The binder covers a surface of the Treponema competence/damage-inducible domain protein CinA where the two ends of the target chain come together. An arginine-rich stretch near the N-terminus lies beside a C-terminal helix with exposed hydrophobic side chains, flanked by a tyrosine-bearing loop and a polar tail. The binder is a three-helix miniprotein of 67 residues that makes most of its contacts through its second helix.

Target sequence: MFQQIQCIFDELKRRRLFLVTAESLTGGLIAKHITDIPGASDIFWGGWVTYSAEAKHHLLNVPAEILEHFGVVSIETAAAMAKGALTVASASSGRQGYALAVTGLAGPSGGTPQLPVGTVCIACAGNEYISFTHSEKYLFSGTRDTIREQTYQAAMQMLWQQLKENLESLKASVFRDS

Starting binder sequence: VPRFATREEALRALREIAAKYRRRLADGGLSPEARRYARRKFGQAIFLIRYIEDRNMSDEEVREFFR

In silico complex, binder last:
């Protein structure tokens, strides 16, 4: 089990921040893991499983030109999914928060030499006081199920790292030039 | 030596930063870049004030938080 999930929940709760998800290859696995934790409704806004390009475009406002130029499995598409989810959740709730987005190839088929099975792009976006997006590309090994599980773990690790860096960066900068 | 000895000292410093940039934002002569900077600094100060207050942080907790 990802040992830091309770730390993530506690920190989001203390900062009055929501978490929103935009899933594709994982089929809802990230949301399932989040909602397994009692009290998840304190921080979890909800999410989407945007499995098709059309769903990404229509539900999360991923620009058509990004999907056409970079494809559905790309750091650009993952970033656009995260931004779209964050924007909708913030507008809906009037709150600030973080978004996790994932898109990739869980297999066992559908890979190419350029995008082999196990290629997953993960993005984290936040708008706590400055909007940002961070995205990375991973190559996981294993079965369809283990690739999806590794995606969950990497996404939560990325979120935790961004939460830590954001707060430390804010503490370092607030007194600079004052 | 910690940056602040007490919660009150930390809150006072943050409120002074917030007041400084509130006054800057009221100034009609700021460039768009200077206005964005001032909004960011104001927002950072307000965020930390809320962070401390919402957790009812003790003097010891504030000292560690800003160590």
């Amino acid at each position: 089990m990802f040992q830091q999930i309770q730390c993530i929940f506690d920190e989001l709760k203390r900062r009055r921040l929501f978490l929103v998800t935009a899933e594709s290859l994982t089929g809802g696995l990230i949301a399932k893991h989040i909602t397994d934790i009692p009290g998840a409704s304190d921080i979890f806004w909800g999410g989407w499983v945007t499995y098709s390009a059309e769903a990404k475009h229509h539900l999360l406002n991923v620009p058509a030109e990004i999907l056409e130029h970079f494809g559905v499995v790309s750091i650009e598409t993952a970033a656009a999914m995260a931004k779209g989810a964050l924007t909708v959740a913030s507008a809906s709730s009037g709150r600030q928060g973080y978004a996790l987005a994932v898109t990739g190839l869980a297999g066992p088929s559908g890979g190419t030499p350029q995008l082999p099975v196990g290629t997953v792009c993960i993005a984290c976006a936040g708008n706590e006081y400055i909007s940002f997006t961070h995205s990375e590309k991973y190559l996981f090994s294993g079965t369809r199920d283990t690739i999806r599980e590794q995606t969950y773990q990497a996404a939560m690790q990325m979120l935790w790292q961004q939460l830590k860096e954001n707060l430390e960066s804010l503490k370092a900068s607030v007194f600079r030039d004052s | 030596v910690p940056r602040f000895a007490t919660r009150e000292e930390a809150l006072r410093a943050l409120r002074e930063i917030a007041a400084k940039y509130r006054r800057r934002l009221a100034d009609g002569g700021l460039s768009p870049e200077a206005r964005r900077y001032a909004r960011r600094k104001f927002g950072q100060a307000i965020f930390l004030i809320r962070y401390i207050e919402d957790r009812n942080m003790s003097d010891e907790e504030v000292r560690e938080f800003f160590r």

All structures and outcomes here are computed, and none has been checked by experiment. Each mutant is built on the current lead and compared with it, beginning with the starting binder. Mutations always refer to binder residues.

The first mutant is Ala45Met, in the second helix, where the alanine only grazes the target's Val174. Predicted affinity is essentially unchanged, and the mutation is dropped. Methionine reaches Val174 and binder Phe47 gains target Tyr129, but binder Leu14 and Ile17 lose contacts in the target's Val174–Phe175 patch. The gains and losses may cancel.

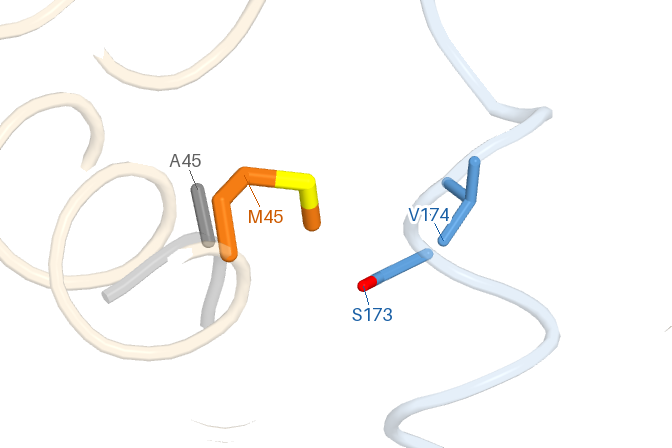
Ala45Met beside target Ser173 and Val174, with the old side chain gray, the new one orange and target residues blue. Only one of the repeated predictions is pictured each time, with dashes for its possible hydrogen bonds; the description keeps to bonds found in a majority of the models.

Arg55Tyr changes a residue at the end of the second helix that lies against the target's Arg14, bringing two positive charges close. The mutation is predicted to strengthen binding, and this mutant becomes the current lead. Tyrosine keeps the Arg14 contact with a neutral ring. It may simply suit that neighbor better than a second arginine does, though one comparison cannot separate charge from shape.

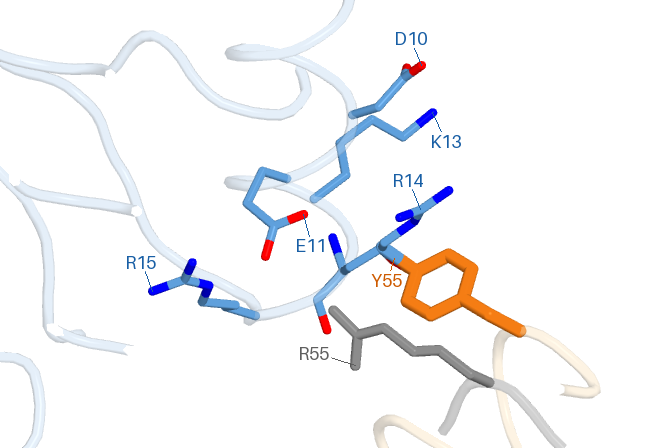
Arg55Tyr with target Asp10, Glu11, Lys13, Arg14 and Arg15.

Gln44Ala shortens a mid-helix side chain that touches the target's Leu170 and Val174 and hydrogen-bonds to its Ser173. The mutant ranks level with the current lead and is not kept. Alanine contacts target Tyr129 and Val174, while the target's Ser178 exchanges binder Ile17 for Tyr37 as a partner. The glutamine's hydrogen bond appears to be dispensable.

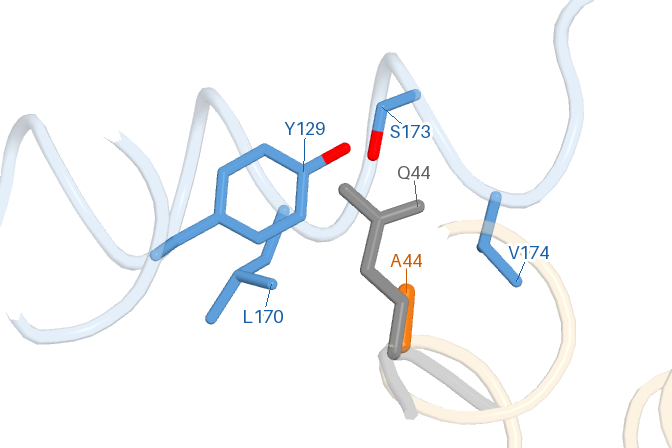
Gln44Ala among target Tyr129, Leu170, Ser173 and Val174.

Next comes Tyr51His. This second-helix tyrosine hydrogen-bonds to the target's Glu11 and nestles among its Arg14, Arg15 and Leu167. Predicted affinity falls sharply, so tyrosine stays. Histidine retains only a faint contact with Glu11, probably because its smaller ring can neither fill the site nor place a donor where the hydroxyl sat.

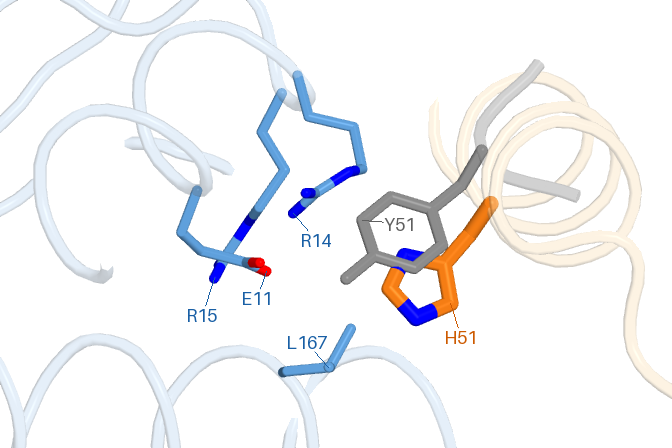
Tyr51His with target Glu11, Arg14, Arg15 and Leu167.

In the third helix, Phe65Val replaces a ring that rests on the target's Leu167 and Lys171, at a position whose backbone also hydrogen-bonds to Lys171. This mutant ranks worse and is set aside. The backbone bond survives, but the side-chain packing disappears, and binder Leu14 loses target Val174. Valine seems too short to cover this part of the target helix.

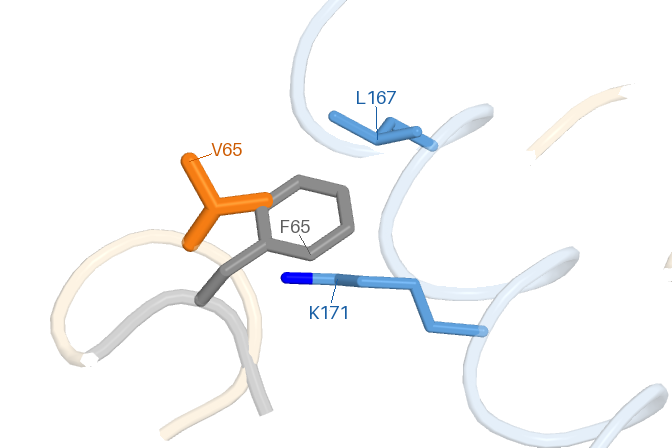
Phe65Val opposite target Leu167 and Lys171.

Phe4Trp enlarges a residue in the binder's N-terminal loop that leans on the target's Phe175. The change is predicted to weaken binding and is not carried forward. Tryptophan touches the same partner, so the contacts offer no clear explanation.

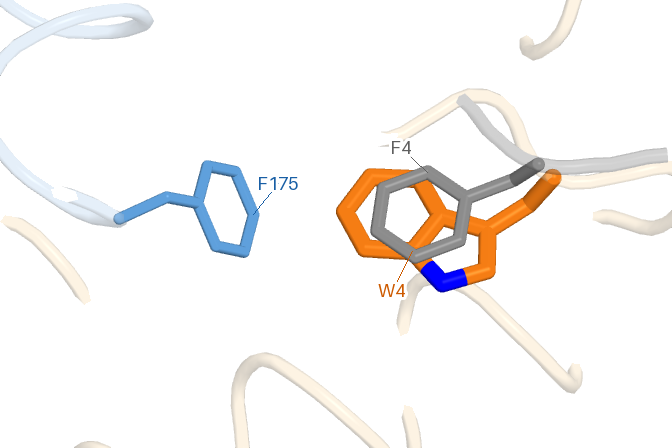
Phe4Trp next to target Phe175.

Gln44Leu returns to the glutamine that meets the target's Leu170, Ser173 and Val174. Predicted affinity holds steady, leaving the current lead in place. Leucine contacts target Tyr129, Leu170 and Val174, but binder Phe47 and Leu48 both lose Leu170. The branched side chain may be taking over its neighbors' packing without adding much overall.

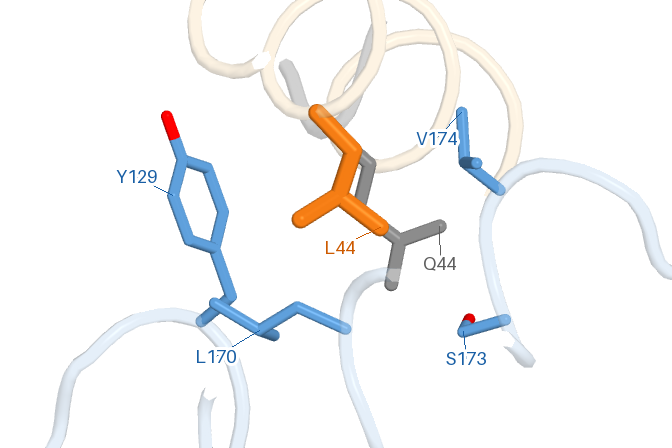
Gln44Leu with target Tyr129, Leu170, Ser173 and Val174.

Ala13Ser adds a hydroxyl to a first-helix residue that just brushes the target's Phe175. It makes no appreciable difference to the ranking, and alanine is retained. Serine is equally distant from Phe175, which suggests that the position is peripheral.

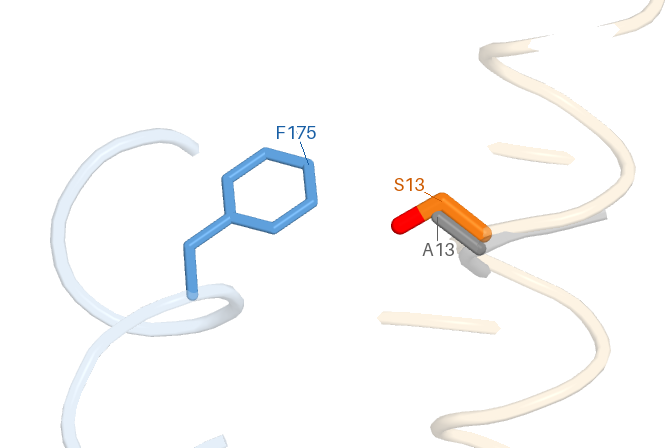
Ala13Ser near target Phe175.

With Tyr51Trp, a larger ring replaces the tyrosine that bonds to the target's Glu11 and contacts its Arg14, Arg15 and Leu167. The mutant ranks far worse and is discarded. Tryptophan still lies against both arginines, and binder Phe47 picks up target Glu128, but Glu11 and Leu167 are lost. Together with the histidine result, this suggests that the site depends on tyrosine's particular length and terminal hydroxyl.

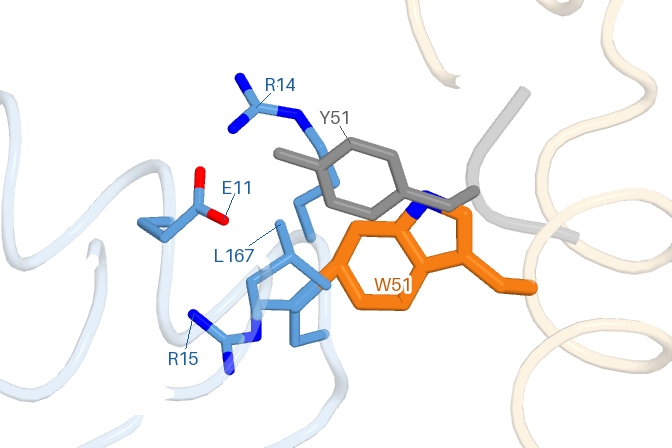
Tyr51Trp among target Glu11, Arg14, Arg15 and Leu167.

Gln44Met puts a flexible, nonpolar chain in place of the glutamine bonded to the target's Ser173 and touching its Leu170 and Val174. Predicted affinity rises, making this the current lead, with Tyr55 carried along. Methionine contacts all of those residues and target Tyr129 as well. Since alanine and leucine bring no gain, hydrophobicity alone is an unlikely explanation. An unbranched chain can probably span the site without displacing its neighbors.

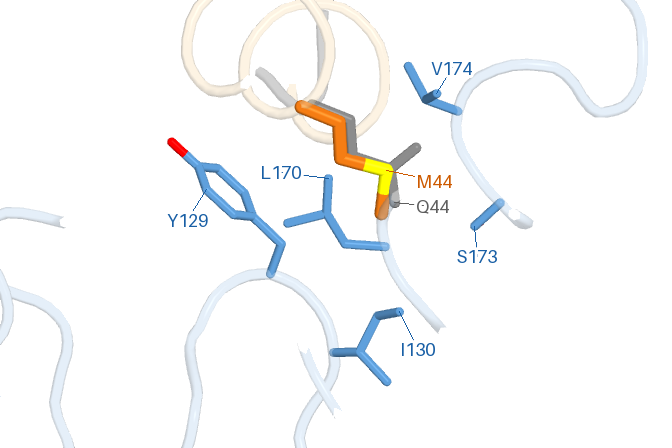
Gln44Met with target Tyr129, Ile130, Leu170, Ser173 and Val174.

Glu53Gln removes a negative charge from a second-helix position that has no persistent contact with the target. The predicted effect is negligible, and the mutant is not adopted. Glutamine also stays clear of the target, consistent with a position outside the interface.

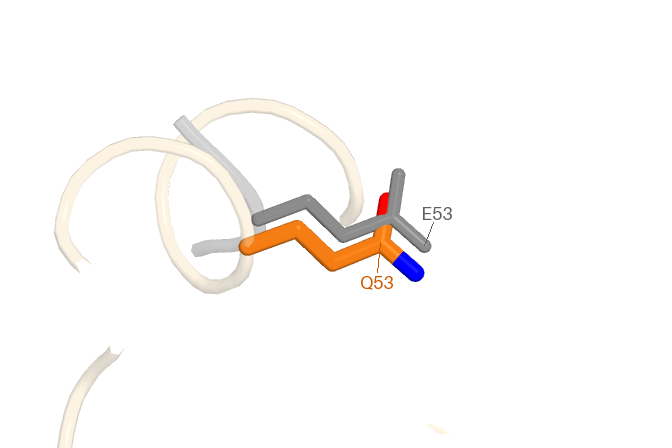
Glu53Gln, with no target residue close enough to be drawn.

Phe65Tyr adds a hydroxyl to the ring lying over the target's Leu167 and Lys171. It is predicted to weaken binding greatly, and phenylalanine remains. Tyrosine keeps both contacts and the backbone hydrogen bond, so these do not account for the drop. One possibility is that a polar tip is poorly accommodated in a snug, largely nonpolar space.

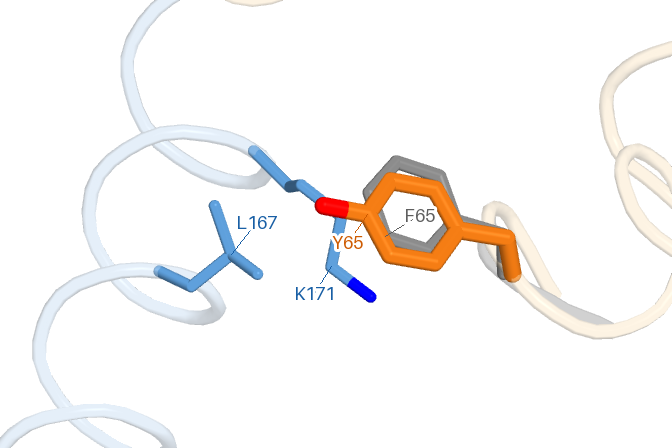
Phe65Tyr against target Leu167 and Lys171.

Arg50Lys alters a second-helix arginine that touches the target's Arg16 despite their matching charges. Predicted affinity falls, and the mutation is dropped. Lysine remains near Arg16 but no longer packs against it. It may suffer the repulsion without the compensating contact that arginine's flat guanidinium group can make.

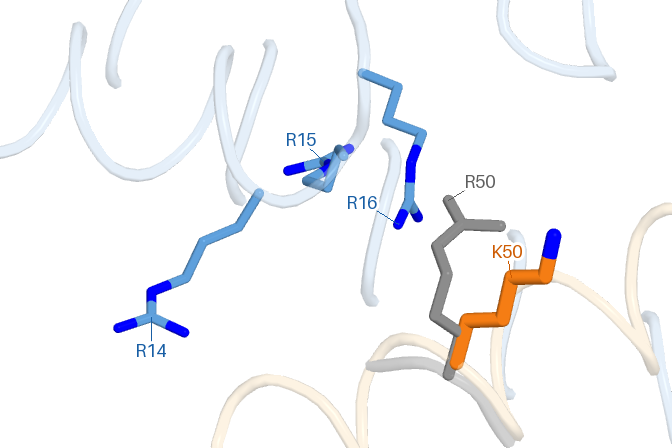
Arg50Lys beside target Arg14, Arg15 and Arg16.

Lys41Arg makes the opposite exchange, at a second-helix lysine that hydrogen-bonds to the backbone of the target's Ser173, Val174 and Arg176. The mutant ranks worse, so lysine is kept. Arginine bonds to Ser173 and Val174 and leans on the latter, but misses Arg176. Lysine's compact amine probably fits better among the carbonyls exposed where the target helix ends.

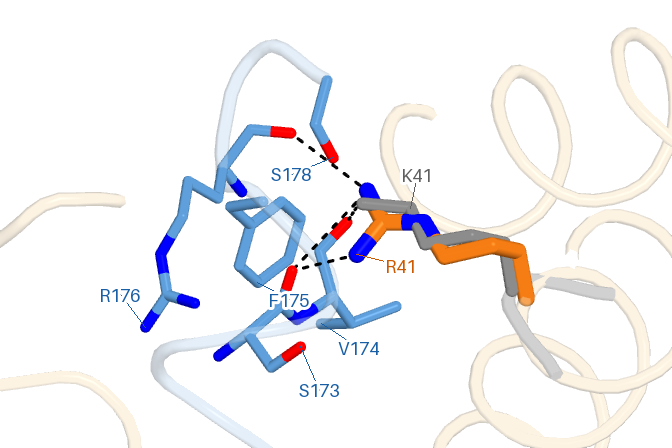
Lys41Arg with target Ser173, Val174, Phe175, Arg176 and Ser178.

The next mutant combines Phe47Met + Glu53Gln + Tyr55Lys, all in the second helix. In the current lead, Phe47 contacts the target's Arg15, Tyr129, Leu167 and Leu170, and Glu53 has no lasting partner. Tyr55 lies against target Arg14 and, in this model, hydrogen-bonds to it and to Glu11. The combination is predicted to strengthen binding, and all three mutations enter the current lead.

Met47 only skims the phenylalanine's former partners and target Glu128, while Gln53 stays away from the target. Lys55 keeps the Arg14 contact but loses the hydrogen bonds and restores a positive charge beside it. These contacts do not explain the gain, and no single mutation can be credited, although Glu53Gln alone has little effect. A positive charge at position 55 is evidently tolerable in this setting.

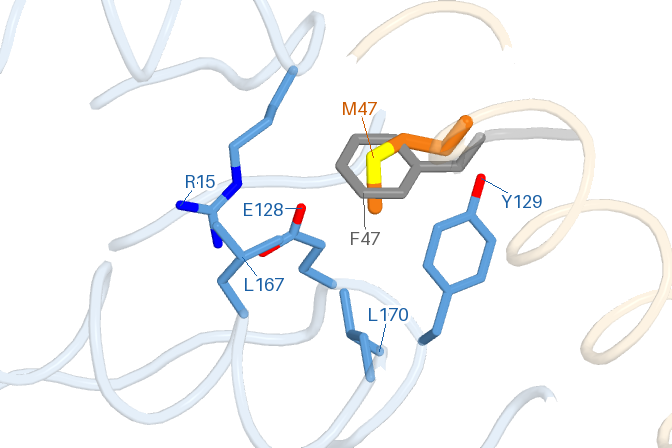
Phe47Met, one of this mutant's three mutations, with target Arg15, Glu128, Tyr129, Leu167 and Leu170.

Leu14Phe enlarges a first-helix residue that sits against the target's Val174 and Phe175. Predicted affinity falls, and leucine is retained. The ring keeps both partners, but the surroundings rearrange: binder Val1 and Pro2 reach Phe175, Val1 also meets target Ala172, and binder Arg3 and Phe66 lose Phe175. The extra bulk may disturb the group of side chains enclosing that target ring.

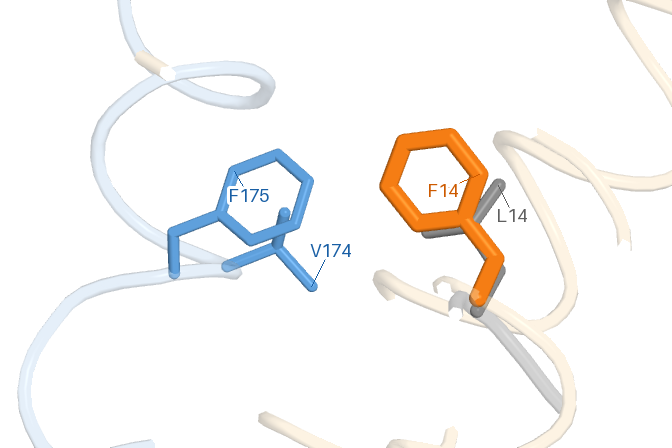
Leu14Phe against target Val174 and Phe175.

Met47Ile changes the methionine that lightly touches the target's Arg15, Glu128, Tyr129, Leu167 and Leu170. This mutant ranks far worse and is set aside. Isoleucine contacts only Tyr129, and the backbone hydrogen bond from binder Gly43 to that tyrosine disappears. Unlike phenylalanine and methionine, isoleucine branches right next to the backbone, which may shift how the helix sits against the target loop.

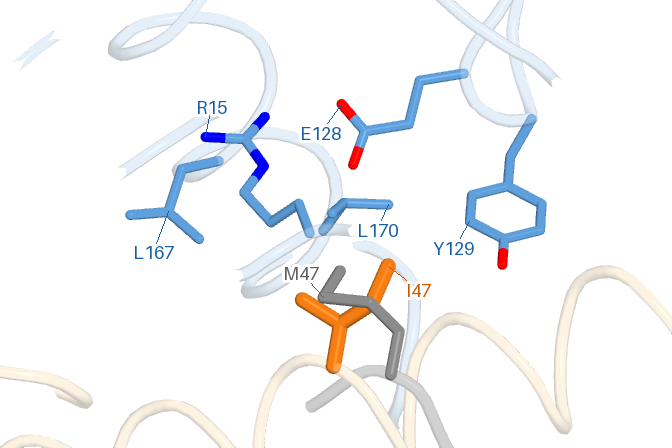
Met47Ile with target Arg15, Glu128, Tyr129, Leu167 and Leu170.

Asp54Pro lies near the end of the second helix. The aspartate forms a salt bridge with the target's Arg16 in the starting binder, but in the current lead it only grazes target Arg14. The ranking hardly moves, and aspartate stays. Proline makes no lasting target contact, and binder Lys55 moves away from Arg14. Elsewhere, binder Val1 gains target Lys171, Ala172 and Phe175 as binder Arg3 loses Phe175. Proline usually disrupts helices, so its tolerance here may reflect how little is left of the helix to disturb.

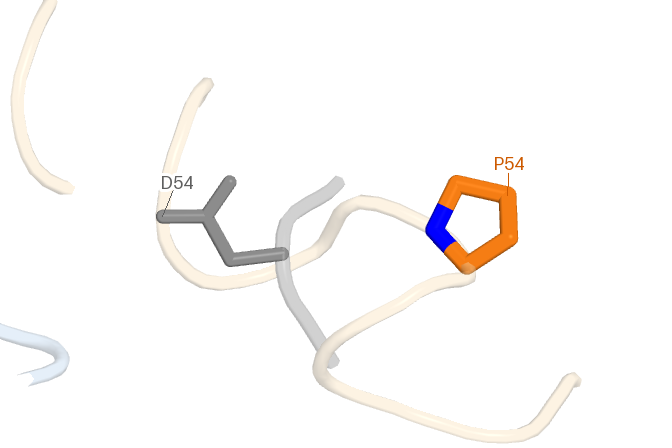
Asp54Pro, with the old binder laid onto the new pose and no target residue close enough to be drawn.

The best design overall carries Gln44Met + Phe47Met + Glu53Gln + Arg55Lys relative to the start, with position 55 passing through tyrosine on the way. It ranks far better than the starting binder, and its interface is predicted with confidence.

Final binder sequence: VPRFATREEALRALREIAAKYRRRLADGGLSPEARRYARRKFGMAIMLIRYIQDKNMSDEEVREFFR

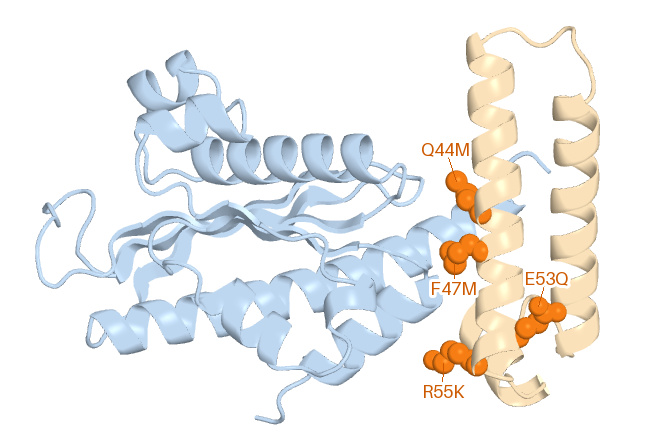
The whole final complex, with the target pale blue, the binder pale orange and side chains that differ from the start as orange spheres.

Against this target, the predictions favor closely fitted nonpolar coverage of the C-terminal helix. Binder position 44 does best with methionine, bridging the target's Tyr129 to its Leu170, Ser173 and Val174. Position 65 calls for phenylalanine over target Leu167 and Lys171, and both shortening it and adding a hydroxyl lower predicted affinity. Binder Phe4 and Leu14 gather around target Phe175, where larger replacements rank worse. Binder Ile17, Leu48 and Phe66 complete this coverage but are untested.

At the edges, the predictions favor specific polar side chains: tyrosine at binder position 51 to reach the target's Glu11, lysine at 41 to meet the backbone at the end of the target helix, and arginine over lysine at 50 beside target Arg16. Position 55 accepts tyrosine or, within the combined mutant, lysine, while positions 13, 45, 53 and 54 are indifferent to the substitutions tried. Position 47 accommodates phenylalanine or methionine. The changes most worth avoiding, with the largest predicted losses, are isoleucine at 47, histidine or tryptophan at 51, and tyrosine at 65.